Mutating an antibody Fv against a Periweissella KH domain-containing protein

The starting design is an antibody Fv, with heavy (HC) and light (LC) chains numbered sequentially, set against a KH domain-containing protein from Periweissella. All structures and binding effects here are computed, not measured.

The target sequence is MNEEALKNLVCTIIKPLITKPNVMTVTLTESAANISCIVSVDSSDLGKLIGYGGTTIHAIRELIFSAHLSAGKKVYIEIEALKK

The starting design is VH: EVQLVESGAEVKKPGASVKVSCKASGYELTYSYMHWVRQAPGQRLEWMGWIDSYYGYTKYSQKFQDRVTITRDTSASTAYMELSSLRSEDTAIYYCARDTIRIRLDPSGWLSFILAYWGQGTLVTVSS VL: QSALTQPASVSGSPGQSITISCTGTSSDVGELDFVSWFQQHPGKAPKLMLYDVSNRPSGVSSRFSGSKSGNTASLTISGLQAEDEADYYCSSDPFNGKSVFGGGTKLTVL

The two are predicted to dock like this:
Amino acid sequence: MNEEALKNLVCTIIKPLITKPNVMTVTLTESAANISCIVSVDSSDLGKLIGYGGTTIHAIRELIFSAHLSAGKKVYIEIEALKK
Amino acid sequence: EVQLVESGAEVKKPGASVKVSCKASGYELTYSYMHWVRQAPGQRLEWMGWIDSYYGYTKYSQKFQDRVTITRDTSASTAYMELSSLRSEDTAIYYCARDTIRIRLDPSGWLSFILAYWGQGTLVTVSS
Amino acid sequence: QSALTQPASVSGSPGQSITISCTGTSSDVGELDFVSWFQQHPGKAPKLMLYDVSNRPSGVSSRFSGSKSGNTASLTISGLQAEDEADYYCSSDPFNGKSVFGGGTKLTVL
Repeated sequence: MNEEALKNLVCTIIKPLITKPNVMTVTLTESAANISCIVSVDSSDLGKLIGYGGTTIHAIRELIFSAHLSAGKKVYIEIEALKK
Repeated sequence: EVQLVESGAEVKKPGASVKVSCKASGYELTYSYMHWVRQAPGQRLEWMGWIDSYYGYTKYSQKFQDRVTITRDTSASTAYMELSSLRSEDTAIYYCARDTIRIRLDPSGWLSFILAYWGQGTLVTVSS
Repeated sequence: QSALTQPASVSGSPGQSITISCTGTSSDVGELDFVSWFQQHPGKAPKLMLYDVSNRPSGVSSRFSGSKSGNTASLTISGLQAEDEADYYCSSDPFNGKSVFGGGTKLTVL
């Protein structure tokens, strides 16, 4: 799975879960062994993406990791609030 | 700037309870995790628990889970840590600490926090 | 798993480099990149110096650097200054947000 496909997957999973999808951004940073996926959302959506006890963000991570497993790199997911 | 201001020092007798407050400014409390960490004299920092300020979900250290209660008041931007059944070994400085607004998952799917902001500490002395 | 191992003390002269180690297990240090370092002066709250092994927060001097090899993370302070004299703690987050701290290292600047 290439970088553009990974970004599209992340967007496809997350956008239906948030109230302000139009300000969401996804940034990928890649090293030899790791991919860091930084998802920036409106602050009002941060708690919704995390979920009670982290349940939502864990499910999101499992979907993304399963889809990217064949690439052989570790995937880190970071959620941050957009600064206003 | 983010600032965390804790309540004043307390002196308690064994068996009593203490409730320490931590008022946050510069960011909304409801969009972060607030941690409580203590440090007994000459001892290491010891994590006690955190509260998810958005949902109010808490997680406690196994050592403290039977005696600690962490709560928050989002309208006052304040978190609270209450420790009951105090003993002399609970004499320590109690810190609140806040993560960044960035939540990170490692490859195994575990949450990780960056404790970037700390309160000034609250000395709790337990003496008979 | 309960604690990370640090030397009780280290010392150095002004201008030298020193390294403080933080040793854990594969499950808290080796397989994770969630190691932070804190500086604590007497009577003060801890200050975050490094996170994610080697990242410096804004306002932290580039004299502070970090690395990890196997189950040991390291904090290196170059160009040692008198103001660096403090206690230094490492931490890791191996249990889903349940931070684990090292025992602390007292740095003395001679």

CDR-H3 lies along the edge of a target strand, with HC I103 and L105 making backbone hydrogen bonds to target I79 and I77. Their side chains reach target I50, I57 and R61 in the adjoining helices, while HC R102 forms a salt bridge with target E78. CDR-H2 tyrosines cover target G47 and the G51 to G53 loop. Each mutant is compared with the parent sequence, meaning the best design so far.

The first mutant combines HC D52N, Y55D and P107E. HC D52 grazes target G51, HC Y55 rests on target G51 and Y52 and hydrogen-bonds to the G47 backbone, and HC P107 contacts target R61, K74 and Y76. Placed in the parent sequence, these mutations leave predicted binding where it was, and are not kept. HC D55 hydrogen-bonds to the target G53 backbone and HC E107 meets target F65, so new contacts may offset lost ones.

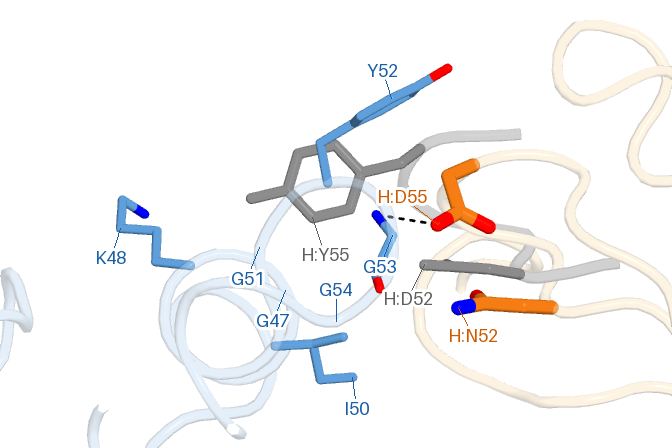
HC Y55D and D52N near target G47 and G51 to G53, with old side chains gray, new ones orange and target residues blue. Dashes in these pictures mark polar contacts in a single prediction; the description keeps to bonds found in a majority of the models.

HC Y54R, Y55F and G109S alter two tyrosines at target G47, G51 and Y52, and a glycine just reaching target H58 and R61. Relative to the parent sequence, they make the predicted interaction weaker. The mutant has no reliable pose, so the cause remains open.

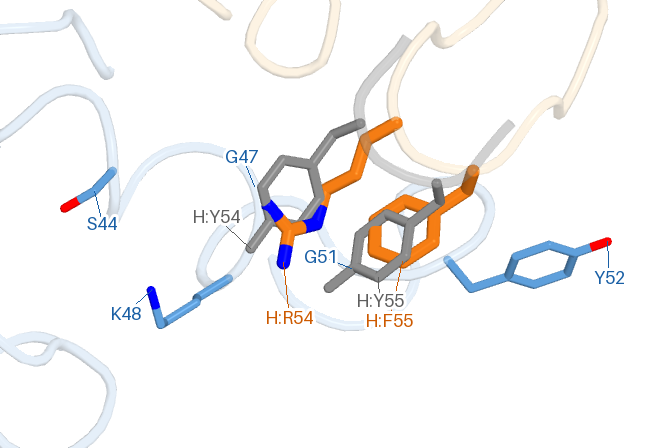
HC Y55F and Y54R near target G47, K48, G51 and Y52.

HC Y31N and Y54H replace rings lying against target S43 and G47, respectively, and LC N96H changes a residue without steady contact. In predicted binding, this mutant is about on par with the parent sequence, which stays. HC H54 still covers target G47, while HC N31 only brushes target S43 and L46. Neither tyrosine seems indispensable here.

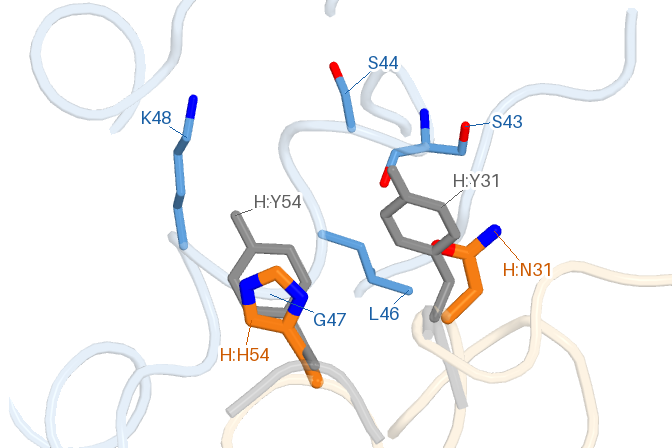
HC Y31N and Y54H beside target S43, L46 and G47.

HC Y31H, HC D52H and LC D33F change the residue on target S43 and two aspartates, which skim target G51 and target N34 and Y76, respectively. Should they be adopted, the target is expected to be held more weakly. No dependable placement emerges, though rings in place of small acidic side chains could crowd the interface.

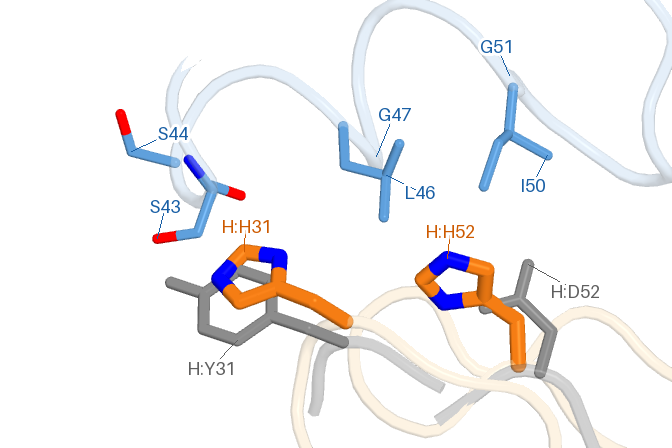
HC Y31H and D52H near target S43 and G51.

In HC Y57L, I101F and I103F, the tyrosine covers target Y52 and G53, HC I101 lightly touches target I79 to A81, and HC I103 sits against target I50. This mutant is predicted to bind about as well as the parent sequence and is not retained. HC F103 keeps its strand hydrogen bond and adds target I57, and HC F101 bonds to the target A81 backbone. HC L57 loses target G53, so gains and losses may cancel.

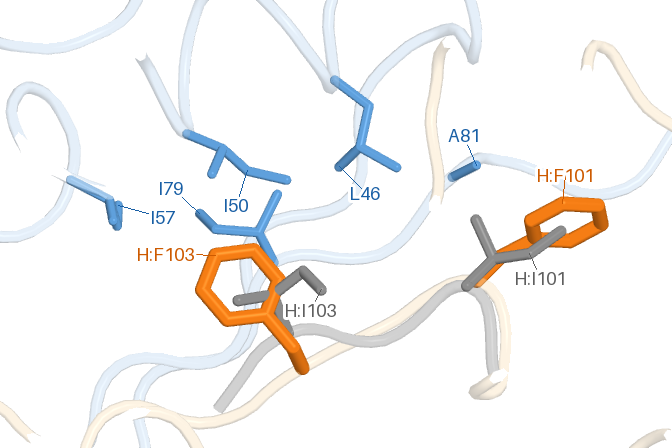
HC I103F and I101F among target I50, I57, I79 and A81.

HC Y55N and I101V shrink the residues at the target G51 loop and near target A81. Placed in the parent sequence, they shift predicted binding unfavorably, and the pose is uncertain. Loss of the ring alone is a doubtful explanation, since the mutant with HC D55 held its ground.

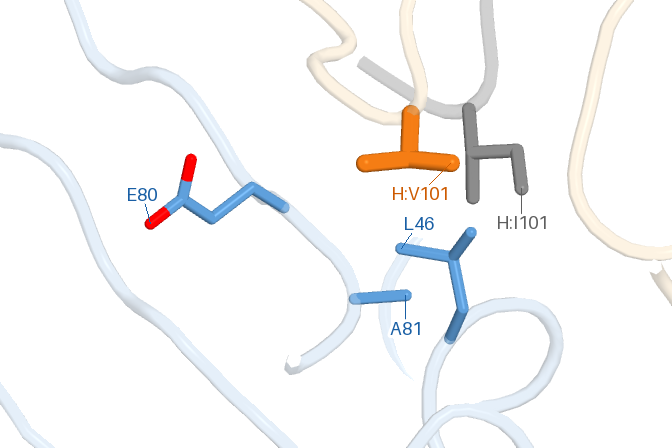
HC I101V near target L46, E80 and A81.

HC R102T, HC L105Q and LC F34Y change the arginine paired with target E78, the leucine against target I57 and R61, and a ring grazing target Y76. Relative to the parent sequence, they weaken the modelled interaction. Without a trustworthy structure, losing a salt bridge and putting a polar amide against target I57 are both plausible causes.

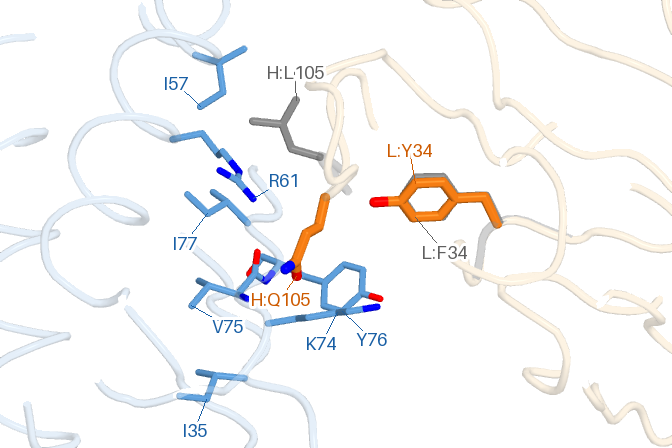
HC L105Q and LC F34Y, laid onto the parent's pose, near target I57, R61 and Y76.

HC Y57L, I101R and G109T affect residues next to target Y52 and G53, I79 to A81, and H58 and R61, respectively. In predicted binding, the mutant is inferior to the parent sequence. Its pose is unresolved, but HC Y57L appeared earlier without net harm, which casts some suspicion on the other two mutations.

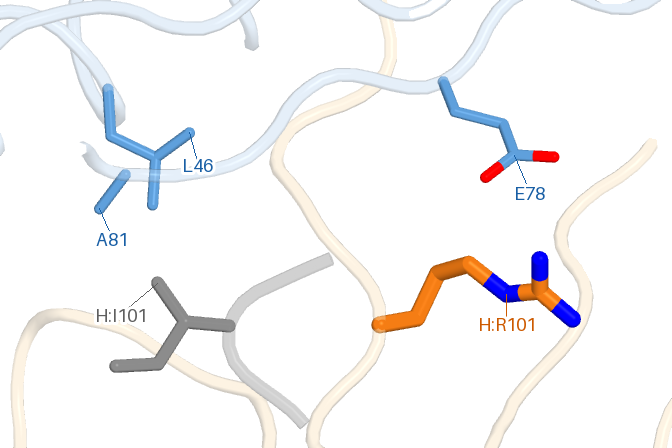
HC I101R, laid onto the parent's pose, near target L46, E78 and A81.

HC Y31D, T100E and R102K replace the tyrosine on target S43, a threonine with no steady contact, and the arginine against target E78 and E80. Should they be adopted, the target is predicted to be held more tightly, so this mutant becomes the parent sequence. The pose shifts: HC D31 hydrogen-bonds to target S43 and contacts S44, HC I103 gains target L46, and HC K102 only skims the strand. The gain may reflect this reseating as much as any one side chain.

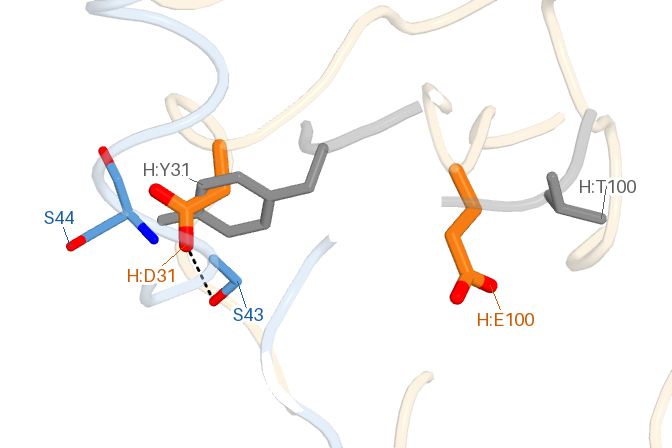
HC Y31D and T100E, shown with target S43 and S44.

HC D31S, Y54Q and L111M alter the aspartate bonded to target S43, a tyrosine now grazing target K48, and a leucine resting on target I50. This mutant is expected to bind far more weakly than the parent sequence. No credible pose shows why, although all three mutations disturb contacts along the same helical stretch.

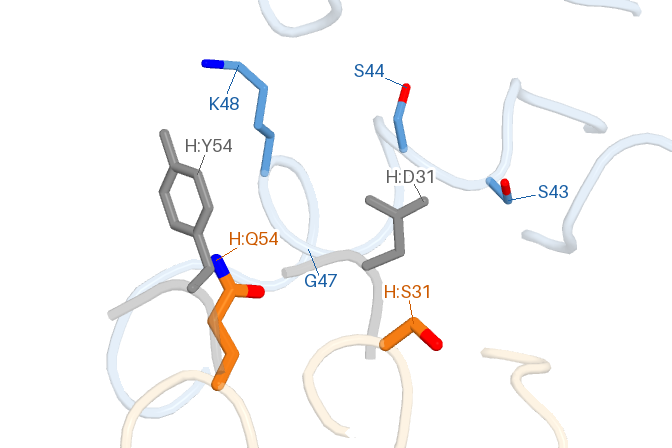
HC D31S and Y54Q near target S43, S44, G47 and K48.

HC Y55V, I103V and R104N shorten the tyrosine on target G51 and Y52, the isoleucine among target L46, I50, I57 and I79, and the arginine against target E78. Placed in the parent sequence, they shift predicted binding very unfavorably. The complex cannot be modelled with confidence, but smaller side chains may leave all three sites underfilled.

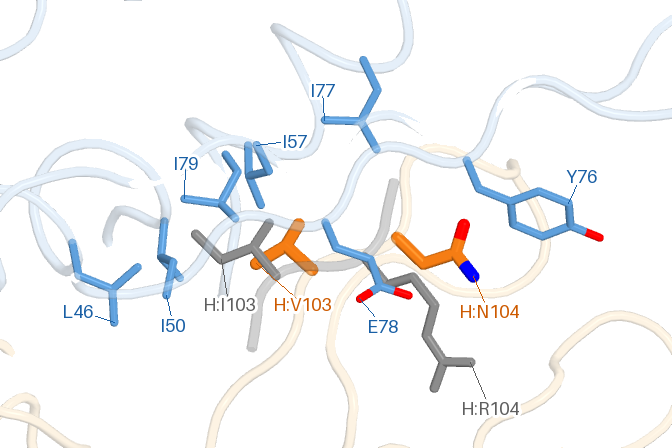
HC I103V and R104N beside target I50, I57 and the Y76 to I79 strand.

HC L105V alone changes the leucine that now touches target I57, F65 and I77. Relative to the parent sequence, it makes the predicted interaction weaker. Valine keeps the backbone bond to target I77 and contacts I57 and R61, but no longer packs against target F65 or I77, and HC I103 loses target I57. Leucine's longer reach probably fills this hydrophobic site better.

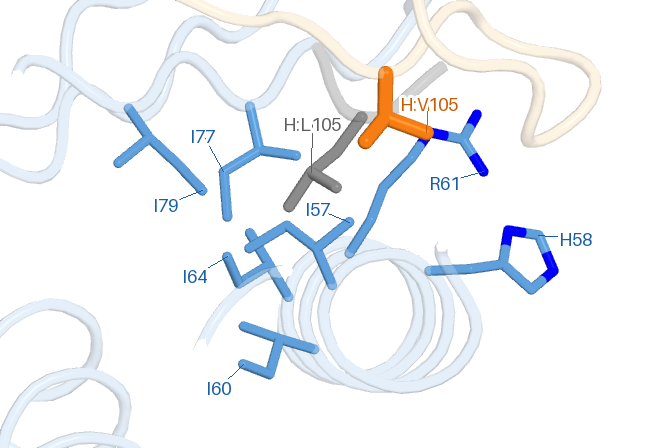
HC L105V among target I57, R61 and I77.

HC D31Y, D106G and G109A change the aspartate at target S43 and S44, an aspartate whose backbone bonds to target R61, and a glycine now without steady contact. In predicted binding, this mutant is far superior to the parent sequence and replaces it. HC Y31 lies on target G47 and I50, HC G106 keeps the backbone bond, and HC A109 approaches target I57 and R61. HC R104 and L105 also gain target Y76 and R61, respectively. The loop may be settling more closely, but no single mutation can be credited.

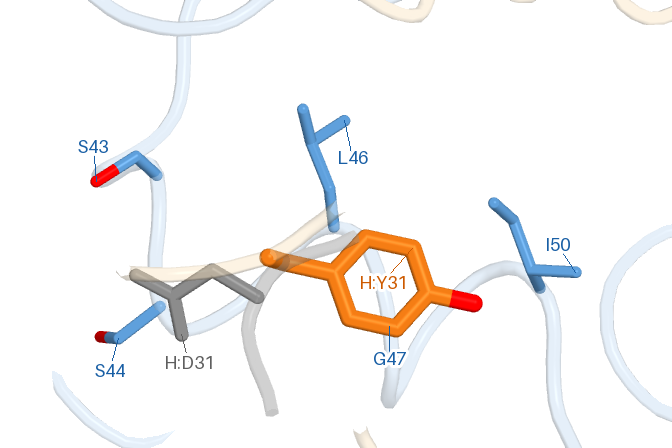
HC D31Y near target S43, S44, G47 and I50.

HC A109V enlarges the alanine that just reaches target I57 and R61. Should it be adopted, the target is expected to be held more tightly, and it is carried forward. Valine sits against target I57, H58 and R61, and HC Y55 regains its bond to the target G47 backbone, although HC L111 leaves target I50. The added methyl groups probably fill space against the helix. Similarly sized threonine appeared in a mutant predicted to be weaker, so nonpolar character may also matter.

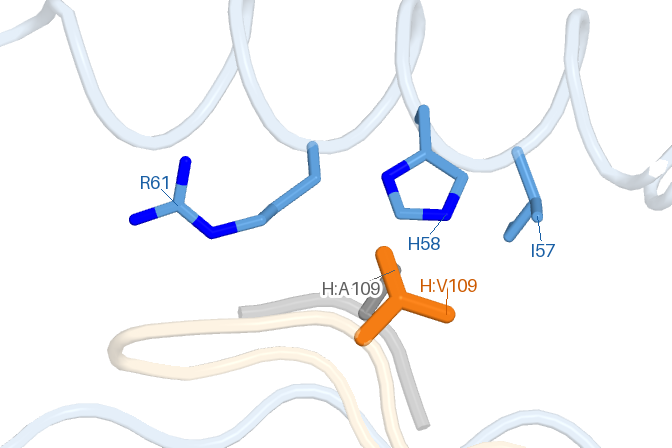
HC A109V beside target I57, H58 and R61.

HC Y31P, I103L and V109R replace the ring on target L46, G47 and I50, the isoleucine on target I50, I57 and I79, and the valine on target I57, H58 and R61. This mutant is predicted to bind far more weakly than the parent sequence. HC L103 preserves the isoleucine's contacts, but HC P31 and R109 hardly engage the target, and HC K102 loses a salt bridge to target E80. Lost packing and a positive charge beside target R61 are the likelier culprits.

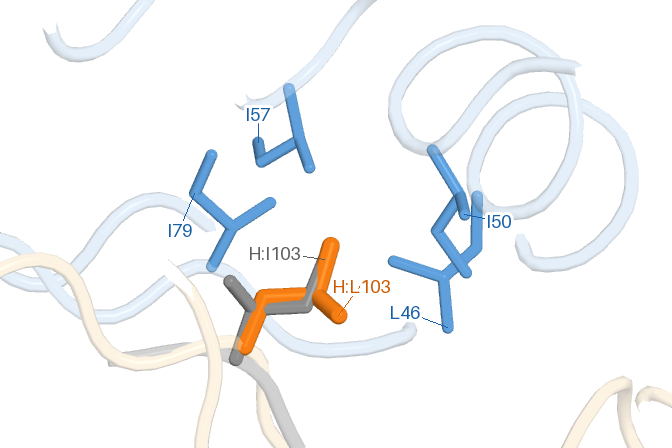
HC I103L among target L46, I50, I57 and I79.

HC Y31W and R104K change that same ring and an arginine that lies on target Y76 and forms a salt bridge with E78. Placed in the parent sequence, they leave predicted binding about where it was, and are not kept. Tryptophan covers the same residues as tyrosine. Lysine loses target E78, perhaps offset by a new contact between HC W110 and target Y76.

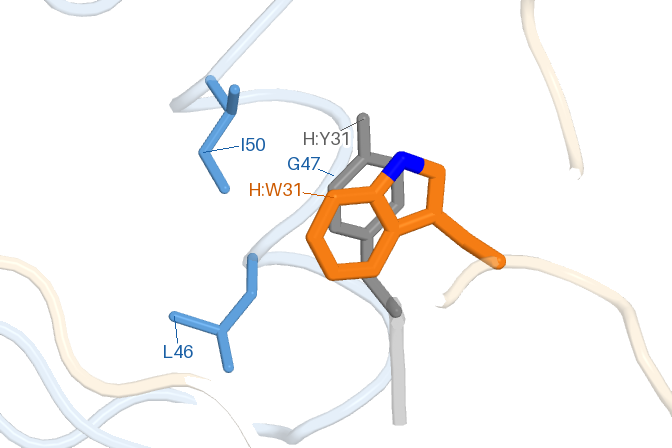
HC Y31W near target L46, G47 and I50, with the parent laid onto the mutant's pose.

HC Y31D and Y55F alter the ring on target L46, G47 and I50, and the tyrosine that covers target G51 and Y52 and bonds to the G47 backbone. Relative to the parent sequence, they make the predicted interaction stronger, and both are kept. HC D31 contacts target S44, HC F55 stays on the loop without the hydrogen bond, and HC I103 regains target L46. These contacts do not clearly explain the gain. HC Y55F also appeared in an earlier, less favorable mutant, and HC 31 has now switched both ways in improved mutants, so context appears to matter.

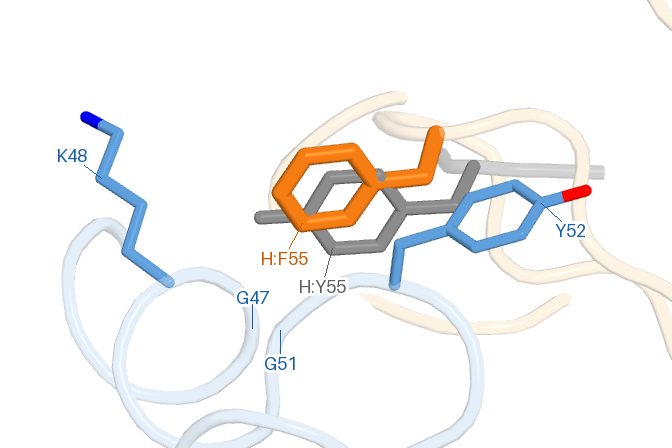
HC Y55F beside target G47, G51 and Y52.

This mutant is the best design overall. It carries HC Y31D, Y55F, T100E, R102K, D106G and G109V, has a confidently modelled interface, and is predicted to bind far better than the starting design.

The final design is VH: EVQLVESGAEVKKPGASVKVSCKASGYELTDSYMHWVRQAPGQRLEWMGWIDSYFGYTKYSQKFQDRVTITRDTSASTAYMELSSLRSEDTAIYYCARDEIKIRLGPSVWLSFILAYWGQGTLVTVSS VL: QSALTQPASVSGSPGQSITISCTGTSSDVGELDFVSWFQQHPGKAPKLMLYDVSNRPSGVSSRFSGSKSGNTASLTISGLQAEDEADYYCSSDPFNGKSVFGGGTKLTVL

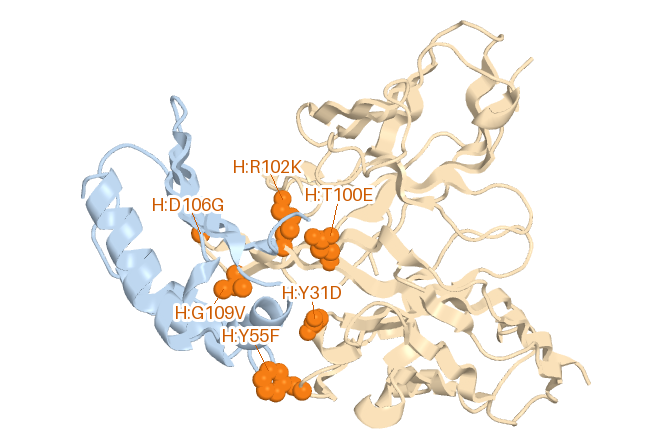
The final complex, with the target pale blue, the binder pale orange and side chains that differ from the start as orange spheres.

For this target, the predictions favor a CDR-H3 that pairs its backbone with target I77 and I79 and fills the neighboring hydrophobic surface. That means a large nonpolar residue such as isoleucine at HC 103 against target L46, I50, I57 and I79, leucine at HC 105, and valine at HC 109 against target I57, H58 and R61. The evidence is clearest at HC 105 and 109, where single mutations were tested. The best design also places basic residues at HC 102 and 104, opposite target E80 and E78, glycine at HC 106, and aromatic rings at HC 55 and 57 over the G51 to G53 loop. HC 31 accepts aspartate or a large ring, depending on its surroundings. The predictions disfavor shortening HC 105 and, less certainly because other mutations came along, shortening HC 103 or placing polar or charged side chains at HC 105 or 109.